# Shaping a nanobody for a cold-shock protein

How does a binder grip exposed aromatic rings surrounded by charge? Rings offer surface for nonpolar packing, while lysines and acidic side chains need water or polar partners. That is the problem at this site on a cold-shock protein from Mesorhizobium. All structures and outcomes here are computed predictions, untested by experiment.

Target sequence: MESEGTVKWYNPQKGFGFIAPENGEKDIFVHATALTRSGLSMLMEGQKVFVQCGQGKKGLEVRSIRLA

Starting nanobody: QVQLVESGGGVVQPGRSLRLSCAASGSFLVIYRMGWYRQAPGKQRELVASIGVFSGITNYADSVKGRFTISRDNSKNTMYLQMNSLKPEDTAVYYCYADVVYETSSGVREQGRYWGQGTQVTVSS

Co-folded model of the target and the binder:
Amino acid sequence: MESEGTVKWYNPQKGFGFIAPENGEKDIFVHATALTRSGLSMLMEGQKVFVQCGQGKKGLEVRSIRLA
Amino acid sequence: QVQLVESGGGVVQPGRSLRLSCAASGSFLVIYRMGWYRQAPGKQRELVASIGVFSGITNYADSVKGRFTISRDNSKNTMYLQMNSLKPEDTAVYYCYADVVYETSSGVREQGRYWGQGTQVTVSS
Repeated sequence: MESEGTVKWYNPQKGFGFIAPENGEKDIFVHATALTRSGLSMLMEGQKVFVQCGQGKKGLEVRSIRLA
Repeated sequence: QVQLVESGGGVVQPGRSLRLSCAASGSFLVIYRMGWYRQAPGKQRELVASIGVFSGITNYADSVKGRFTISRDNSKNTMYLQMNSLKPEDTAVYYCYADVVYETSSGVREQGRYWGQGTQVTVSS
């Protein structure tokens, strides 16, 4: 199931950032590999997105992402 | 462990300017936002200004728009607040903050906020 969120920040040099969910729940970690799998190269603060999340070894993270 | 050191506070007459500095040091993966809050006697701490480290997007309290400018020096993890046209109502302790990412002992990347100790700004005739 997709969730709506906003890009909180993304550091392209380190290849990760966080998505703020629209419903106000905990921010969701996003790694550059999820962007690549989804056909994206980077994210910009303030972009609206839809994400699918899954439990990774280090906690909840974005599995797929598309711009709204 | 992140340490924030403010400097530049003082006592000035109305209409004058001050420039606050905030230097961040310590161990962290990323600083992604920095900013200033202030607290006057008997009042709640309020946001003054903030800046996104990667986006450059700034936010200001309405009471300081046009008079205060937040900026930062990418090379030094240092942020500045230029405060022009100071008024007695700007009298407060100013606290810098930084939003950072750190890695827990289990390897999870977490977001957190760190605060400086505060620097007093007093505007009086």

Numbering runs sequentially along each chain, not by an antibody scheme. Replaced residues always belong to the binder, mostly to its binding loops, CDR1 to CDR3. Each candidate is built on and compared with the current lead, initially the starting nanobody.

## Gln111 to Thr

What effect does Gln111 to Thr have on affinity?

Result: Predicted affinity falls sharply. In CDR3, Gln111 hydrogen-bonds to the target's Trp9 and Asp27 and rests against its Phe18. With Thr, the model cannot place the binder reliably. The shorter, branched side chain probably cannot reach both polar partners.

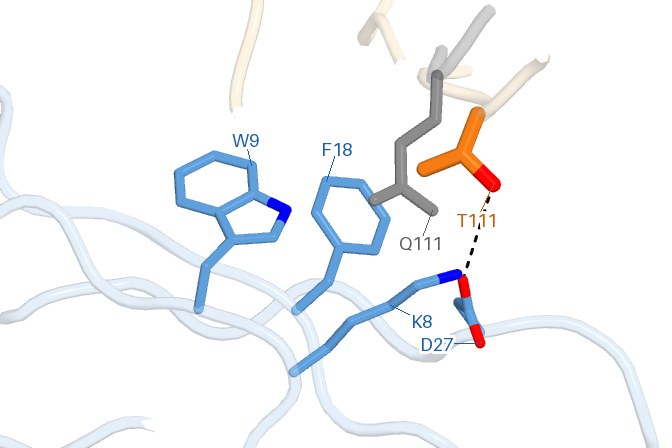
Gln111 to Thr near the target's Trp9, Phe18 and Asp27, with the old side chain gray, the new one orange and target residues blue. Each close-up shows one of several predicted models, with close polar atoms joined by dashes; some don't hold up in repeat predictions, and the text doesn't count them.

## Arg33 to Met, Phe54 to Leu

How do Arg33 to Met and Phe54 to Leu rate together?

Result: Most likely harmful to predicted binding. Arg33 in CDR1 forms a salt bridge with the target's Glu45, whereas neutral Met finds no lasting partner. In CDR2, Leu54 keeps Phe's contact with target Asn11 but loses Trp9. Either loss could matter.

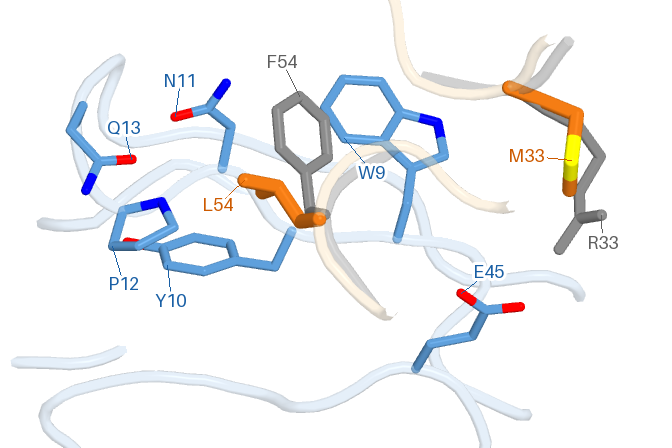
Arg33 to Met and Phe54 to Leu, with target Trp9, Asn11 and Glu45.

## Tyr32 to Leu, Glu103 to Tyr

Do Tyr32 to Leu and Glu103 to Tyr make a weaker binder?

Result: Yes, much weaker in the prediction. Tyr32 in CDR1 lies against the target's Lys8 and Trp9, while Glu103 in CDR3 only grazes its Lys58. The candidate has no dependable pose, so its contacts cannot be read.

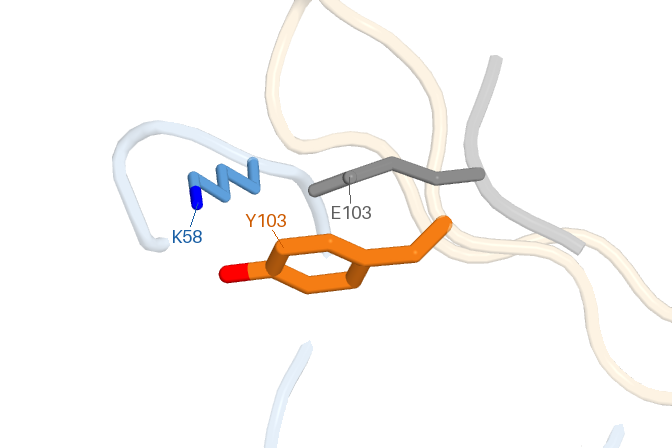
Glu103 to Tyr near target Lys58, with the candidate overlaid on the earlier design's pose.

## Tyr32 to Leu, Gly107 to Gln

Should Tyr32 to Leu with Gly107 to Gln count as a gain-of-binding variant?

Result: No, it is predicted to lose much binding. Gly107 in CDR3 only brushes the target's Lys58, and again no trustworthy pose emerges. Suspicion falls on the recurring Leu32, which lacks a flat ring to lay against target Trp9, though it is never tested alone.

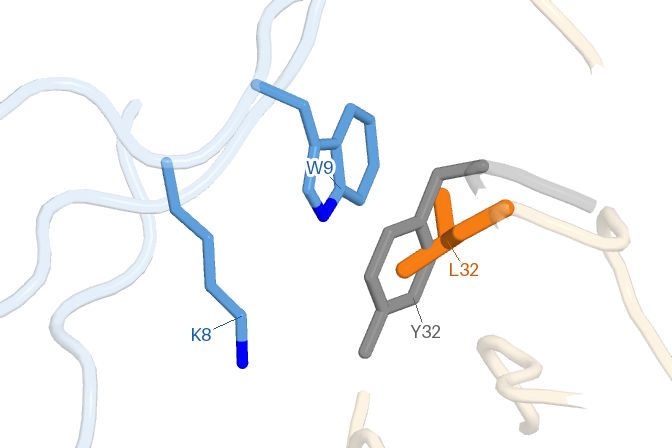
Tyr32 to Leu beside target Lys8 and Trp9.

## Tyr32 to Pro, Gln111 to Asn

How do Tyr32 to Pro and Gln111 to Asn affect affinity?

Result: Computed affinity drops steeply, and the binder's placement becomes uncertain. Pro removes the ring facing the target's Trp9 and constrains the backbone. Asn keeps Gln's amide but is one carbon shorter, perhaps too short to span target Trp9 and Asp27.

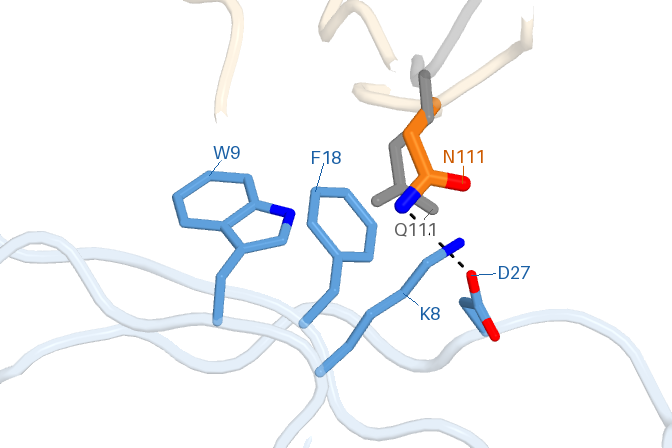
Gln111 to Asn near target Trp9, Phe18 and Asp27.

## Ser55 to Trp, Gly107 to Asn

How does Ser55 to Trp with Gly107 to Asn rate?

Result: Probably harmful to modelled binding. Ser55 in CDR2 hydrogen-bonds to the target's Glu45, while Trp lies against its Met42 and Met44 instead. Asn107, like Gly, hardly meets target Lys58. The new nonpolar contacts may not repay the lost hydrogen bond.

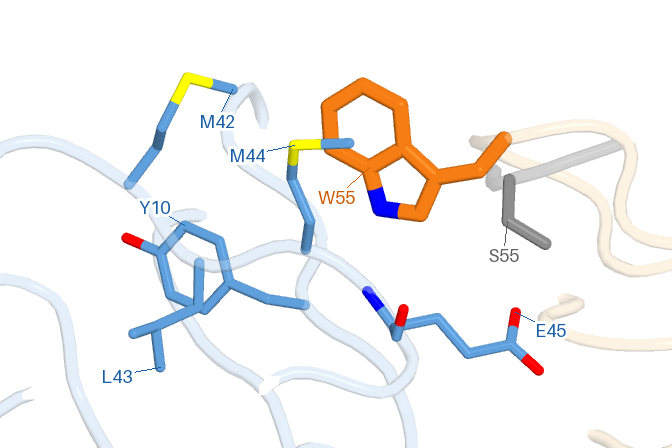
Ser55 to Trp with target Met42, Met44 and Glu45.

## Gln111 to Phe

Does Gln111 to Phe weaken the binder?

Result: Yes, it is predicted to be weaker. Phe sits against the target's Phe18 and Asp27 but cannot make Gln's hydrogen bonds. Binder Leu29 and Phe54 gain contacts, while binder Val101 and Arg109 lose target Phe16. A ring seems a poor substitute for the amide here.

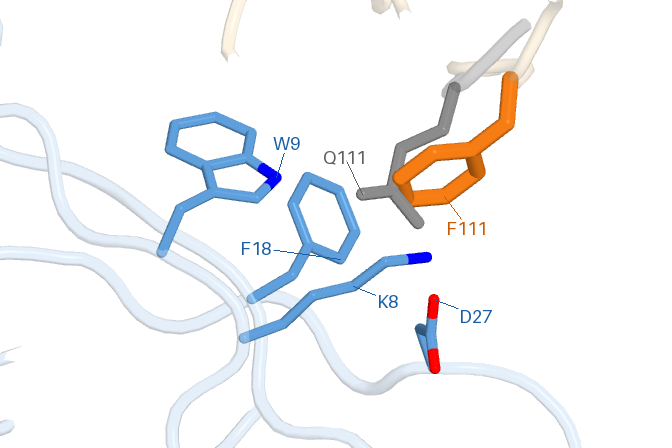
Gln111 to Phe among target Trp9, Phe18 and Asp27.

## Phe54 to Asn, Val108 to Arg

Is Phe54 to Asn with Val108 to Arg a gain-of-binding variant?

Result: Yes, it gains predicted binding and becomes the current lead. Phe54 packs against the target's Trp9 and Asn11, whereas Asn only skims its Tyr10, Pro12 and Gln13. In CDR3, Arg108 gives up Val's steady contact with target Lys58. These contacts do not explain the gain, and neither replacement can be credited alone.

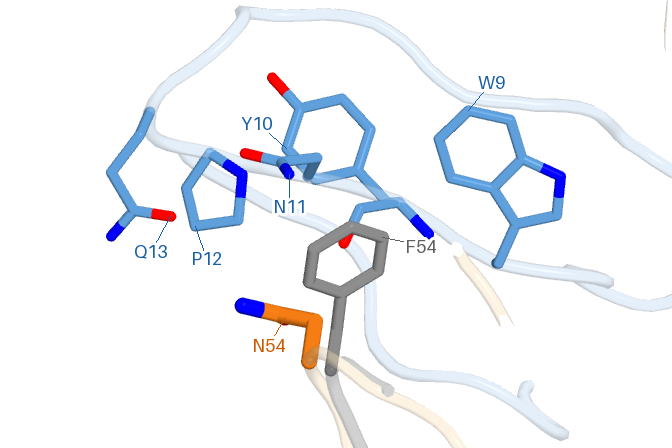
Phe54 to Asn beside target Trp9, Tyr10, Asn11, Pro12 and Gln13.

## Tyr32 to Gly, Val101 to Ile

What do Tyr32 to Gly and Val101 to Ile do to affinity?

Result: Predicted affinity decreases greatly, with no reliable pose. Gly removes the side chain that meets the target's Trp9. Val101 in CDR3 sits against target Trp9 and Phe16, where the larger Ile might crowd the rings.

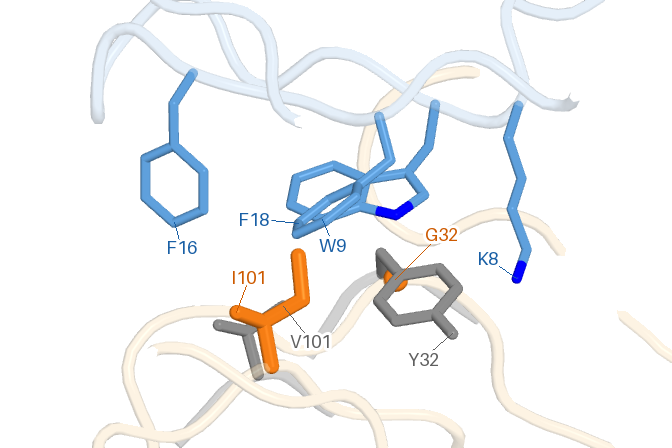
Tyr32 to Gly and Val101 to Ile near target Trp9 and Phe16, with the candidate overlaid on the earlier design's pose.

## Arg33 to Asn, Ile57 to Leu

How do Arg33 to Asn and Ile57 to Leu rate?

Result: Most likely very harmful to predicted binding. Asn33 loses the salt bridge to the target's Glu45, while Leu57 in CDR2 touches that glutamate as Ile does. The missing charge is the likelier cause, consistent with the Met33 candidate, but it is not isolated.

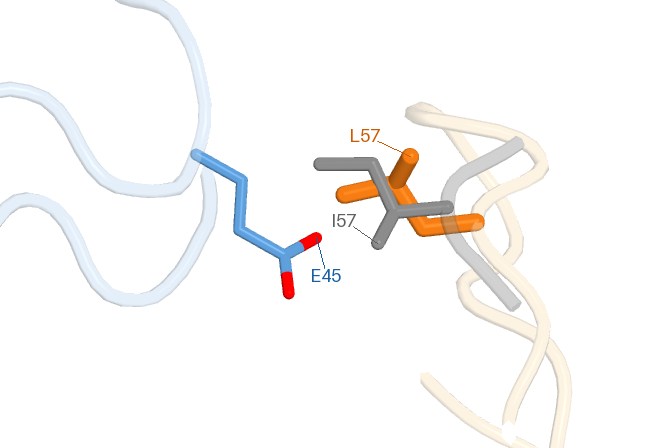
Ile57 to Leu beside target Glu45.

## Tyr32 to Glu, Val101 to Ile

Do Tyr32 to Glu and Val101 to Ile give a weaker binder?

Result: Yes, far weaker as modelled, with no settled placement. Glu puts a water-seeking charge where a ring meets the target's Trp9. Ile101 again accompanies the loss of Tyr32, so its own effect remains unknown.

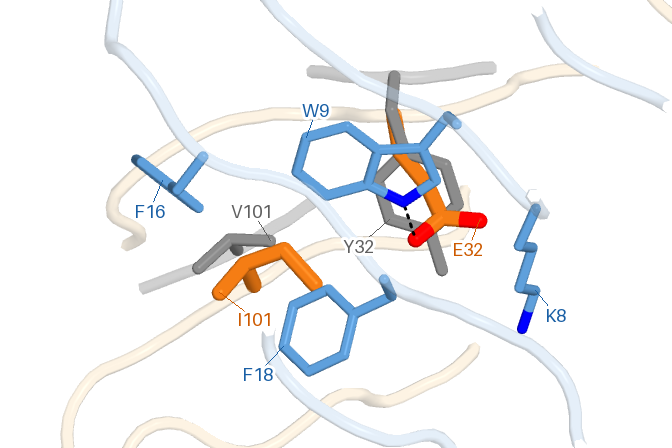
Tyr32 to Glu and Val101 to Ile near target Lys8, Trp9 and Phe16.

## Ser55 to Leu

Should Ser55 to Leu be considered a gain-of-binding variant?

Result: No, the predicted loss is large. Leu trades the hydrogen bond to the target's Glu45 for contact with its Met44. This lone replacement echoes Trp55 and suggests that a small hydroxyl beside the carboxylate is worth more than packing against methionine.

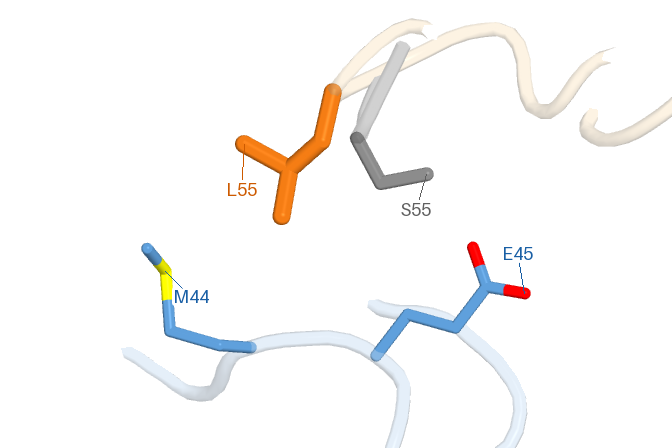
Ser55 to Leu with target Met44 and Glu45.

## Tyr32 to Val, Val101 to Ser

What effect do Tyr32 to Val and Val101 to Ser have on affinity?

Result: Expected affinity falls a long way, and no credible pose remains. Both side chains facing the target's Trp9 shrink, and Ser also brings a hydroxyl toward target Phe16. Either change could undermine the nonpolar packing.

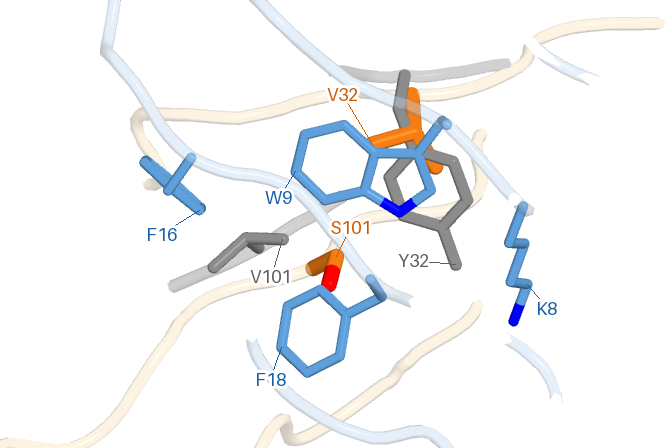
Tyr32 to Val and Val101 to Ser near target Trp9 and Phe16, with the candidate overlaid on the earlier design's pose.

## Arg109 to Trp, Gln111 to Ile

How does Arg109 to Trp with Gln111 to Ile rate?

Result: Probably very harmful to computed binding, leaving the pose unresolved. Arg109 in CDR3 lies against the target's Phe16 and Phe29. Ile111 cannot hydrogen-bond to target Trp9 or Asp27, which may be enough to explain the drop, so Trp109 cannot be judged separately.

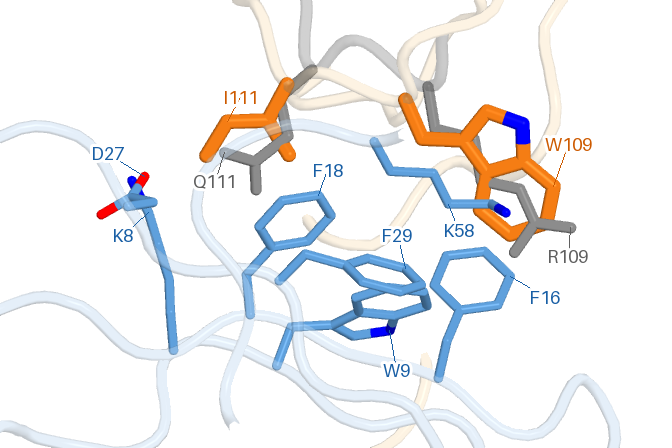
Arg109 to Trp and Gln111 to Ile with target Trp9, Phe16, Asp27 and Phe29.

## Gly107 to Pro

Does Gly107 to Pro make the binder weaker?

Result: Yes, weaker in the prediction. Both residues merely graze the target's Lys58, so contacts offer no explanation. Pro may restrict a loop shape that flexible Gly allows.

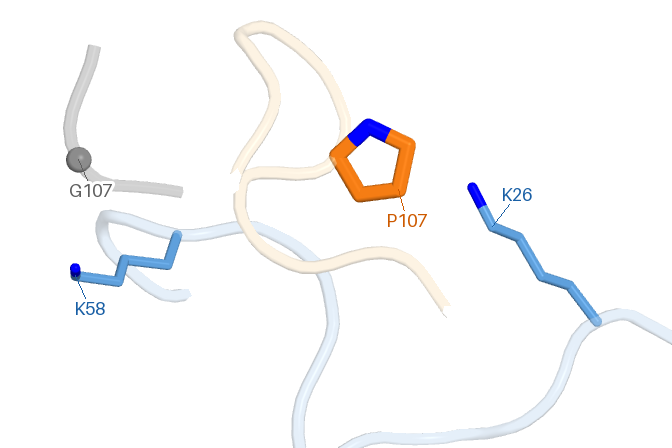
Gly107 to Pro near target Lys26 and Lys58, with the old binder overlaid on the new pose.

## Arg109 to Tyr

Is Arg109 to Tyr a gain-of-binding variant?

Result: Yes, predicted binding improves, and this becomes the current lead. Tyr keeps Arg's contacts with the target's Phe16 and Phe29, and adds both packing and a backbone-to-backbone hydrogen bond with its Lys58. The ring probably suits the two phenylalanines and may settle CDR3 against the target's loop.

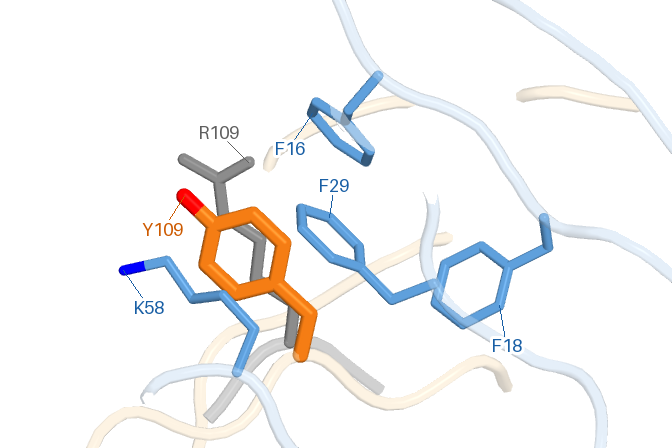
Arg109 to Tyr among target Phe16, Phe29 and Lys58.

## Val30 to Ser, Val101 to Ala

How do Val30 to Ser and Val101 to Ala affect affinity?

Result: Predicted affinity increases, and both replacements join the current lead. Val30 in CDR1 touches the target's Trp9, Lys14 and Phe16. Ser keeps Trp9 and adds a hydrogen bond to target Asn11, while Ala101 still meets Trp9 and Phe16.

Binder Leu29 gains a backbone hydrogen bond to target Lys14 and packs against Phe16, and binder Asn54 now rests on target Tyr10. Smaller side chains may let the loops sit closer, though the two effects cannot be separated.

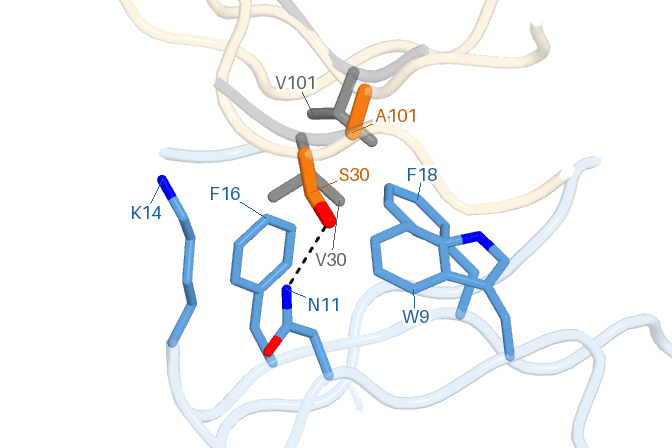
Val30 to Ser and Val101 to Ala with target Trp9, Asn11, Lys14 and Phe16.

## Asn54 to His, Gln111 to Tyr

How do Asn54 to His and Gln111 to Tyr rate?

Result: Most likely very harmful to predicted binding. In the current lead, Asn54 lies against the target's Tyr10 and Asn11, and Gln111 hydrogen-bonds to its Lys8, Trp9 and Asp27. With rings at both positions, the pose is unreliable. Tyr probably cannot reproduce the amide's network.

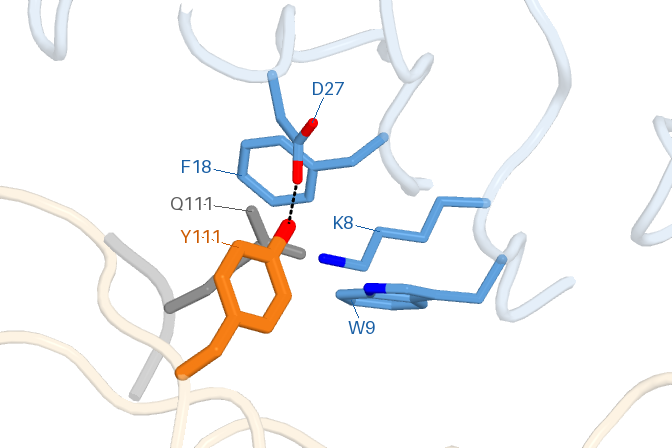
Gln111 to Tyr near target Lys8, Trp9, Phe18 and Asp27.

## Ser30 to Tyr, Ile57 to Leu

Do Ser30 to Tyr and Ile57 to Leu weaken the binder?

Result: Yes, modelled binding is weaker. Tyr30 touches the target's Trp9, Asn11 and Lys14 but loses the hydrogen bond to Asn11, and binder Asn54 loses target Tyr10 and Asn11. Leu57 still meets target Glu45. Bulk at position 30 may displace CDR2, though Leu57 could contribute.

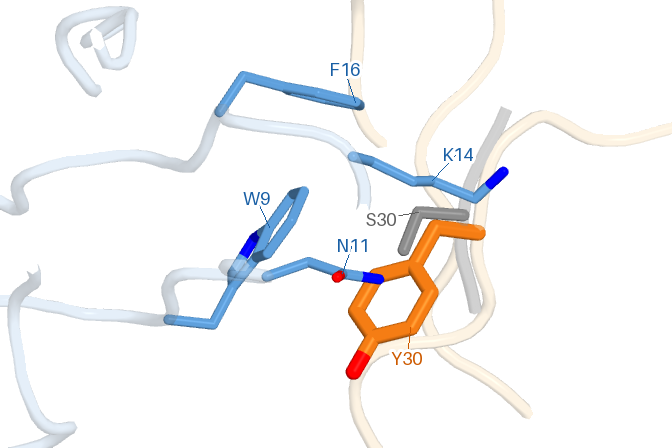
Ser30 to Tyr beside target Trp9, Asn11 and Lys14.

## The resulting design

The best design carries Val30 to Ser, Phe54 to Asn, Val101 to Ala, Val108 to Arg and Arg109 to Tyr. It is predicted to bind far better than the start, with a confidently modelled interface in which binder Arg108 does pack against target Lys58.

Its sequence: QVQLVESGGGVVQPGRSLRLSCAASGSFLSIYRMGWYRQAPGKQRELVASIGVNSGITNYADSVKGRFTISRDNSKNTMYLQMNSLKPEDTAVYYCYADVAYETSSGRYEQGRYWGQGTQVTVSS

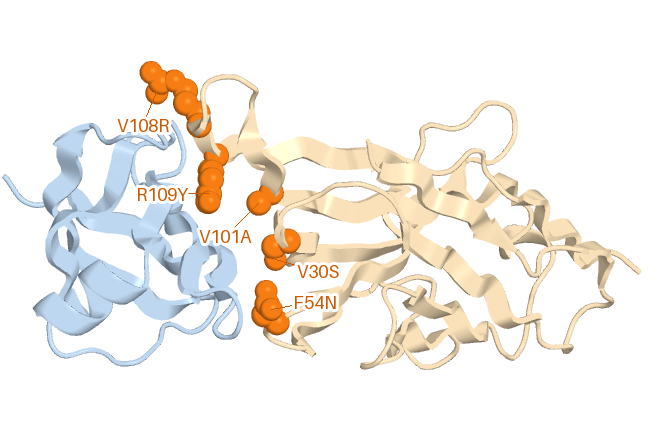
The whole complex, with the target pale blue, the binder pale orange and side chains that differ from the start as orange spheres.

## What this target wants

Against the target's aromatic face, the predictions favor binder Tyr32 on Trp9, Tyr109 on Phe16 and Phe29, and the small pair Ser30 and Ala101, with Leu29 alongside. They also favor binder Asn54 and Arg108, tested only together.

The target's polar groups appear to need matched partners. Binder Gln111 supplies a long amide for Lys8, Trp9 and Asp27, while Arg33 and Ser55 offer Glu45 a positive charge and a hydroxyl. Binder Glu110 forms a salt bridge with target Lys26 but is never varied.

The predictions argue against replacing Gln111, putting large hydrophobic residues at 55 or placing Pro at 107. They also discourage removing Tyr32 or Arg33 and putting bulk at 30, although that evidence comes from paired replacements. Added packing tends to be a poor trade here when it costs a hydrogen bond.